Substitutions in a helical minibinder against a Bacillota sporulation protein

The starting design was a 93-residue minibinder whose second and third helices lay against the strands and loops of a sporulation protein from Bacillota (the target sequence may be just one domain of it). All structures and effects here are predictions, and no binding measurement lies behind them.

Target: MGGLKDKAELLADRLELPPDALAGAVKLTVNGRRRVLIENHCGIITYEDTVIAVDCGGMKAVIRGDELTLGAMDKQDMLITGRILSIEFE

Starting binder: PPRYSIEDVDPNDLEAEREHTRRLLELADELERALERGEPPDPDVSEEYFSLFPVVEYFFVEGNSELSEEEKRRLMARLRRVLIELQKALRAQ

Modelled complex:
């Protein structure tokens, strides 16, 4: 019973896993228009009051807004706060 | 290395602002020297810089700093540049 279930789960994982789940992908959590938590970032590219661009490991996230600041930061995660107007991926 | 949080400070505490700003500038000086020499940034210095930077920014944006707007802008521009260059150097490893 467990062996058959294990095989089915393994096949389902191969077929249904999004590619970013396999690589520990960057995760953005947006709360309203006030906060963006970026997990597993690869660093800041641009840092201005109206634009913060973040390297996300093969793509770039560009946060635009007003009075953008860092609420917290470490090597892996950052919290962007302020008035967020748009989030774009490049 | 020491850890900092905006939750642990009063942004209107001018003595705390001076102390934290001085410390961040000391870390920036060390990081800039390492980057100019092409040396890898010290991991502990880097970690302290990452955690302290948001606190100094918090003092400048939310507090009643005695620094002029021009002085704050100049310092933030330098400190943001150091932050970006530090990130680039760590990724190159």
């Amino acid at each position: 019973m467990g062996g058959l279930k294990d095989k089915a789960e393994l096949l389902a994982d191969r077929l249904e896993l999004p590619p970013d789940a396999l690589a520990g992908a960057v995760k953005l959590t947006v709360n309203g228009r006030r906060r963006v938590l970026i997990e597993n970032h690869c660093g800041i590219i641009t840092y201005e009051d109206t634009v913060i661009a973040v390297d996300c490991g093969g793509m770039k996230a560009v946060i635009r807004g007003d009075e953008l600041t860092l609420g917290a930061m470490d090597k892996q995660d950052m919290l962007i706060t302020g008035r967020i107007l748009s989030i774009e991926f490049e | 290395p020491p850890r900092y949080s905006i939750e642990d400070v009063d942004p209107n505490d001018l003595e705390a602002e001076r102390e934290h700003t001085r410390r961040l500038l000391e870390l920036a000086d060390e990081l800039e020297r390492a980057l100019e020499r092409g040396e890898p940034p010290d991991p502990d210095v880097s970690e302290e810089y990452f955690s302290l930077f948001p606190v100094v920014e918090y003092f400048f944006v939310e507090g009643n700093s005695e620094l002029s707007e021009e002085e704050k802008r100049r310092l933030m521009a330098r400190l943001r540049r150091v932050l970006i260059e530090l990130q680039k150097a760590l990724r190159a490893q």

On helix 2, Phe50 rested on target Met73 and Lys75, Phe53 on target Tyr47 and Leu70, and Pro54 on target Leu70 and Ala72. Binder Glu57 lay against target Thr69 and hydrogen-bonded to Tyr47 and the Leu70 backbone. From helix 3, Arg80 and Leu83 met target Tyr47, Leu83 and Gln87 reached Met73, and Ile84, Gln87 and Arg91 covered the target loop from Cys42 to Ile44. Each mutant was built from, and compared with, the best design so far, called the reference.

I84E, in helix 3, was expected to reduce affinity sharply. Ile84 had lain against target Ile44, and with glutamate the complex could not be modelled confidently. A carboxylate beside a hydrophobic side chain probably gives up water with nothing in return.

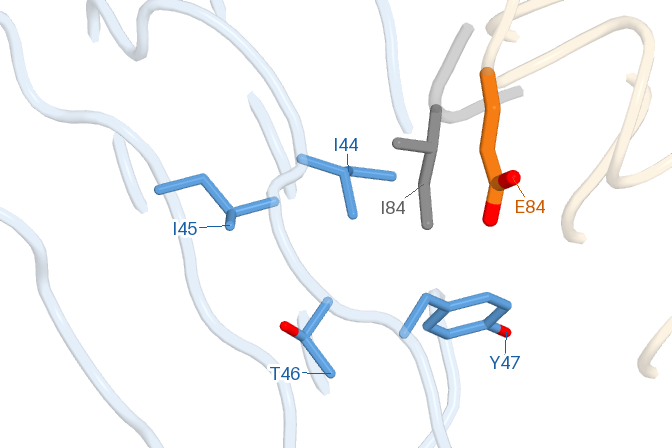
I84E beside target Ile44, Ile45, Thr46 and Tyr47, with the old side chain in gray, the new one in orange and target residues in blue. Only one of the repeated predictions is pictured each time, with dashes for its possible hydrogen bonds; the text counts only contacts that most of the models share.

Q87M, a turn further along, was predicted to be very harmful. Gln87 had touched target Gly43 and Met73, and the mutant had no reliable placement. Methionine is similar in size but lacks the amide, which may suit the exposed backbone of this target loop.

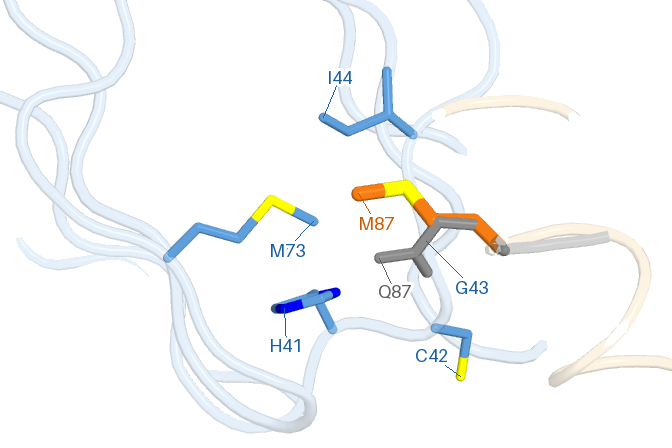
Q87M laid onto the reference pose, near target Gly43, Ile44 and Met73.

Together, E57D and I84L were expected to reduce affinity greatly, and the binding mode became uncertain. Aspartate may be too short for Glu57's hydrogen bonds to target Tyr47 and Leu70, while leucine branches differently against target Ile44. Either could have been responsible.

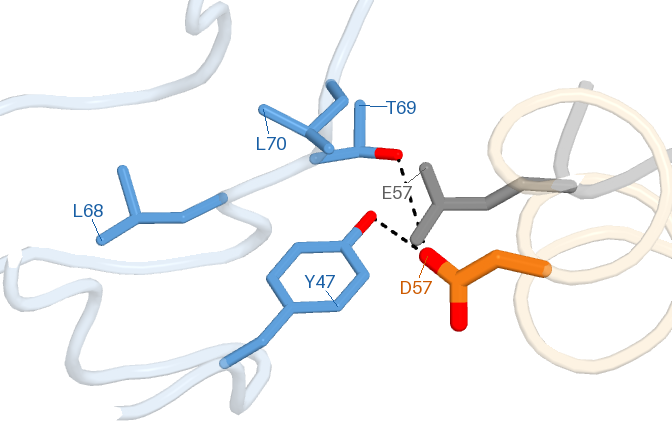
E57D with target Tyr47, Leu68, Thr69 and Leu70.

E47D, in helix 2, was predicted to be helpful. Binder Glu47 had made no consistent contact, whereas Asp47 just grazed target Lys75. An acid near a lysine is plausibly favorable, but so faint a contact does not really explain the gain. This mutant became the reference.

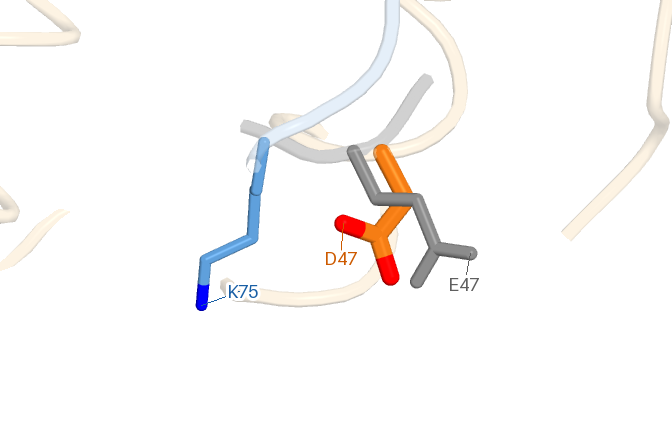
E47D and target Lys75.

For F53Y, the prediction was a large loss of affinity. Phe53 had sat against target Tyr47 and Leu70, and the tyrosine version could not be placed with confidence. The added hydroxyl may have lacked room or a partner.

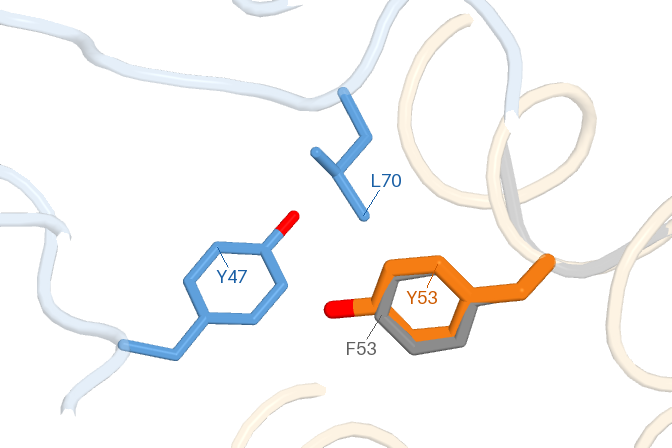
F53Y overlaid on the reference pose, with target Tyr47 and Leu70.

F53W was predicted to be very harmful as well, again without a dependable model of the complex. Both replacements enlarged the side chain, suggesting that space beside target Tyr47 and Leu70 was limited.

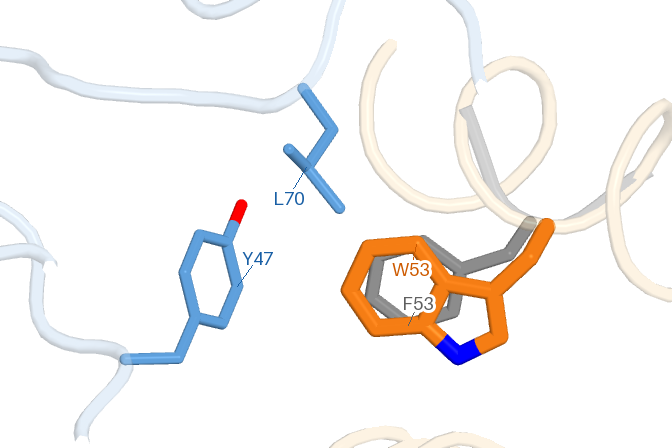
F53W next to target Tyr47 and Leu70.

E57L was expected to reduce affinity severely. Leucine cannot make the hydrogen bonds that Glu57 formed with target Tyr47 and the Leu70 backbone, and no trustworthy arrangement emerged. This single substitution suggested that the site needs polar partnering.

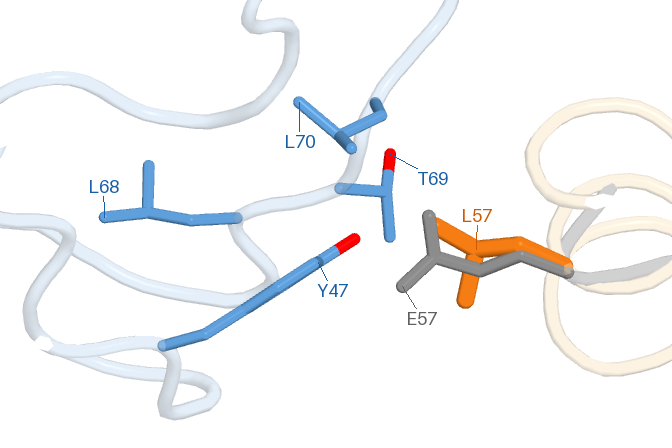
E57L superposed on the reference pose, among target Tyr47, Leu68, Thr69 and Leu70.

F50M was expected to enhance affinity. Met50 touched target Met73, Asp74 and Lys75, just as Phe50 did in the reference, while binder Gln87 lost a contact with target Ile44. The contacts offer no clear explanation, though a flexible chain might fit this strand-to-loop junction better than a rigid ring. Met50 was carried forward alongside Asp47.

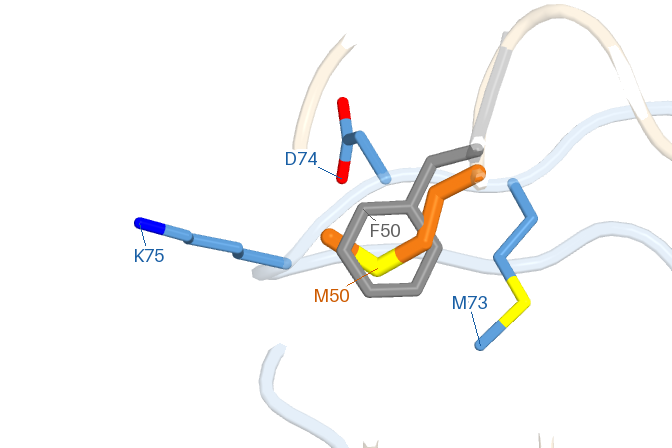
F50M against target Met73, Asp74 and Lys75.

The pairing of M50E with R80K was predicted to be strongly harmful. Glu50 gained a salt bridge to target Lys75 but no longer touched Asp74. Lys80 stayed against target Tyr47 but lacked the salt bridge to Asp49 that Arg80 made in the reference, and binder Arg91 lost contact with target Cys42. The new charge pair apparently did not cover these losses, although the two substitutions cannot be judged separately.

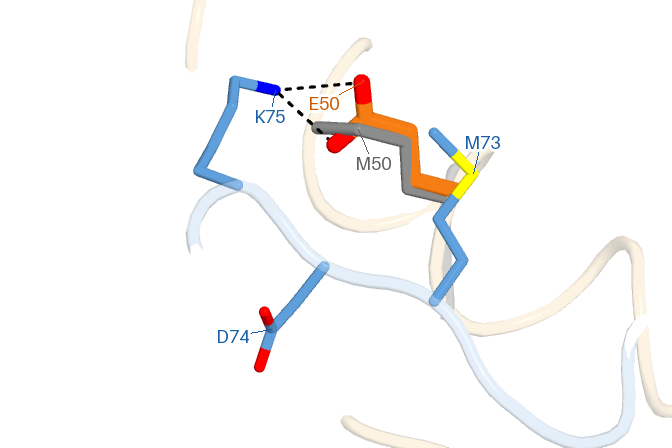
M50E with target Met73, Asp74 and Lys75.

Combining E57W and R80K was also expected to reduce affinity greatly, leaving the complex poorly defined. Tryptophan put a bulky ring where the carboxylate had bonded to target Tyr47 and Leu70, and lysine may again have missed target Asp49. Their shares of the loss are unknown.

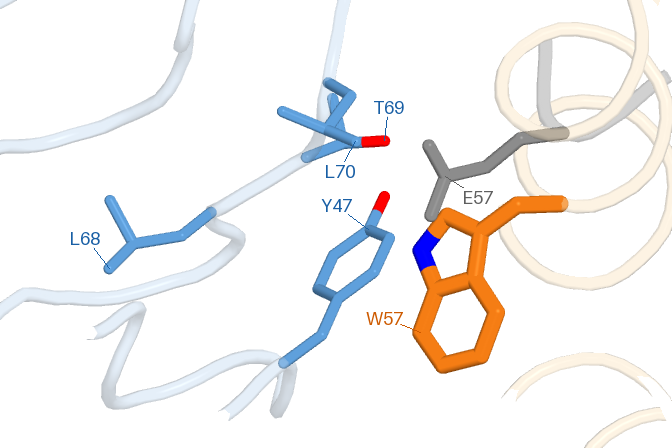
E57W near target Tyr47, Leu68, Thr69 and Leu70.

Q87M, repeated with Asp47 and Met50 in place, was once more predicted to be very harmful. No convincing complex formed when the glutamine beside target Gly43 and Met73 was replaced, so the changes in helix 2 had not made it dispensable.

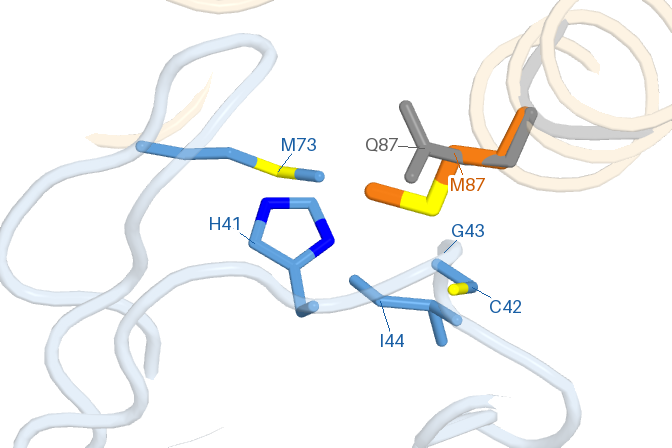
Q87M laid onto the reference pose, beside target His41, Cys42, Gly43, Ile44 and Met73.

With M50V, affinity was expected to fall. Valine kept target Met73 and Asp74 but lost Lys75, presumably through its shorter reach. Binder Leu83 also parted from target Tyr47 and Met73, and Gln87 from Met73. New contacts from binder Glu57, Ile84 and Arg91 to target Tyr47, Thr46 and the Ile44 backbone, respectively, evidently did not compensate.

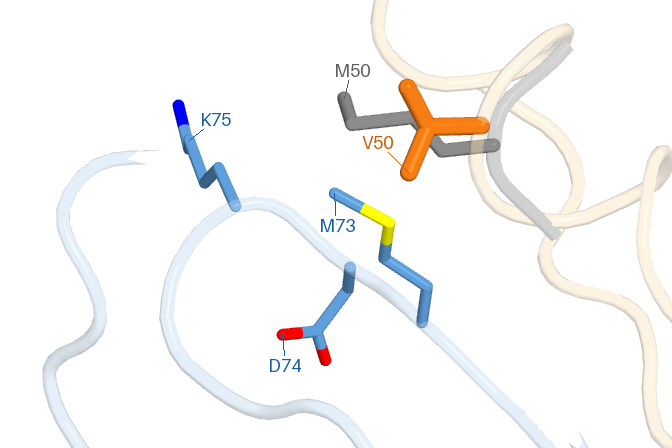
M50V facing target Met73, Asp74 and Lys75.

P54R, in helix 2, was predicted to be highly harmful. The compact proline had nestled against the target strand at Leu70, Gly71 and Ala72, and with arginine the placement became unreliable. A long, charged side chain probably does not suit so close and nonpolar a contact.

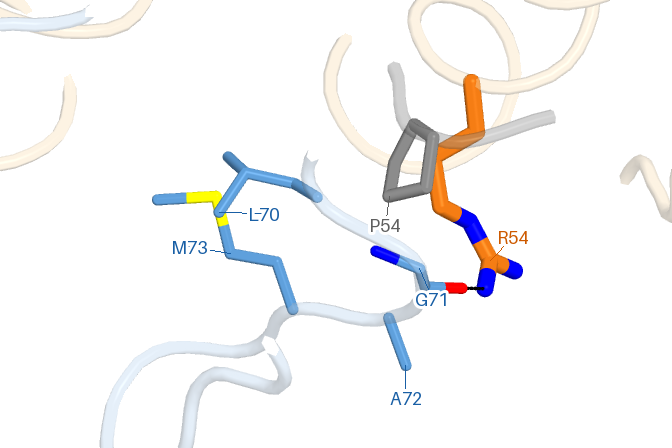
P54R over target Leu70, Gly71, Ala72 and Met73.

P54E plus I84F was expected to reduce affinity steeply, with no well-defined complex. Glutamate brought a charge to the same nonpolar strand, and phenylalanine added bulk where Ile84 had only brushed target Ile44, Ile45 and Tyr47. The result fits a dislike of charge at position 54 without isolating it.

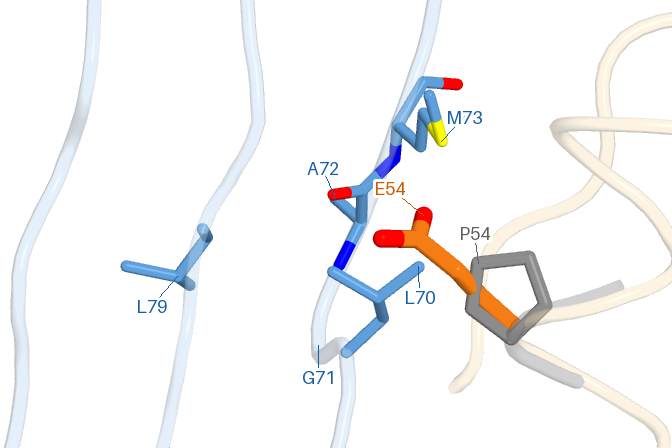
P54E overlaid on the reference pose, with target Leu70, Gly71, Ala72, Met73 and Leu79.

F53L together with A77R was predicted to be helpful. Leu53 only skimmed target Tyr47 and gave up Leu70, while position 77 in helix 3 had no lasting contact before or after. Binder Arg3, in a loop, gained a salt bridge to target Asp74. Glu57 settled against target Tyr47 and traded its Leu70 backbone bond and its packing against Thr69 for a hydrogen bond to Thr69, and Gln87 left target Met73. A smaller residue at 53 may have let the binder reseat, but neither substitution was tested alone. Both entered the reference.

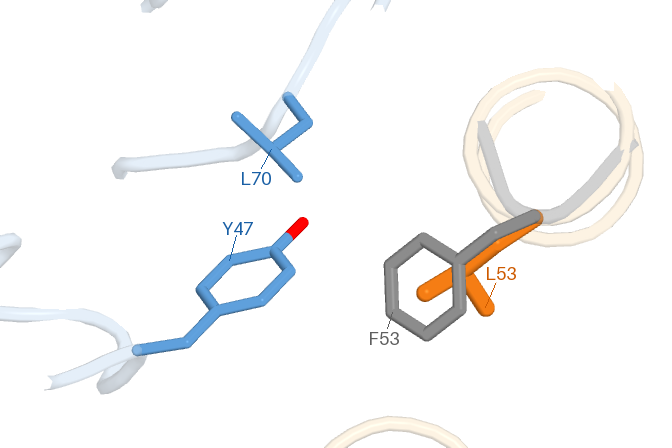
F53L with target Tyr47 and Leu70.

L53P was expected to reduce affinity. Proline made no persistent target contact, the salt bridge from binder Arg3 to target Asp74 disappeared, and Glu57 no longer lay against target Tyr47. A second proline directly before Pro54 may have distorted helix 2.

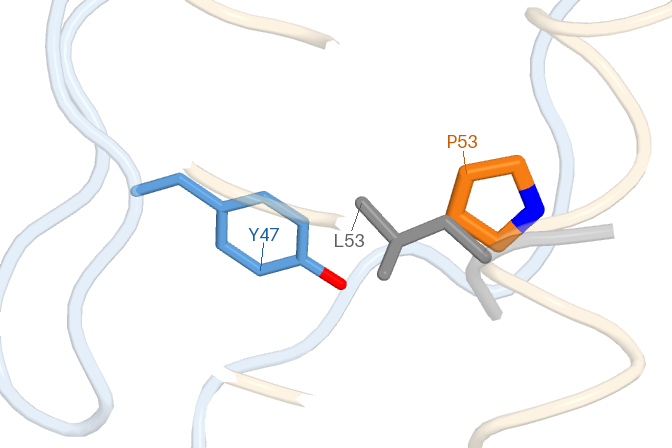
L53P and target Tyr47.

The best design overall therefore carried E47D, F50M, F53L and A77R. It had a confidently modelled interface and was predicted to bind far better than the start.

Final binder: PPRYSIEDVDPNDLEAEREHTRRLLELADELERALERGEPPDPDVSDEYMSLLPVVEYFFVEGNSELSEEEKRRLMRRLRRVLIELQKALRAQ

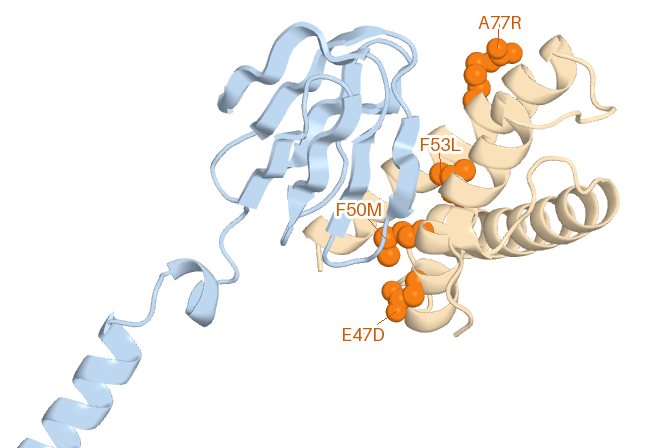
The final complex, with the target in pale blue, the binder in pale orange and the side chains that differ from the start as orange spheres.

The predictions favored a binder that surrounded target Tyr47 with Glu57, which hydrogen-bonded to it and Thr69, Arg80, which also paired with Asp49, and hydrophobic Leu83. They favored compact Pro54 over target Leu70 to Ala72, and long, flexible Met50 along Met73 to Lys75, with binder Arg3 pairing with target Asp74. The region around target Ile44 suited Ile84 for nonpolar contact and Gln87 and Arg91 for backbone hydrogen bonds. Away from the main contacts, Asp47 was preferred, as was Leu53 in company with Arg77. The changes to avoid, by these predictions, were charge at binder positions 54 or 84, nonpolar replacements at 57 or 87, a larger ring or proline at 53, and a short branched side chain at 50.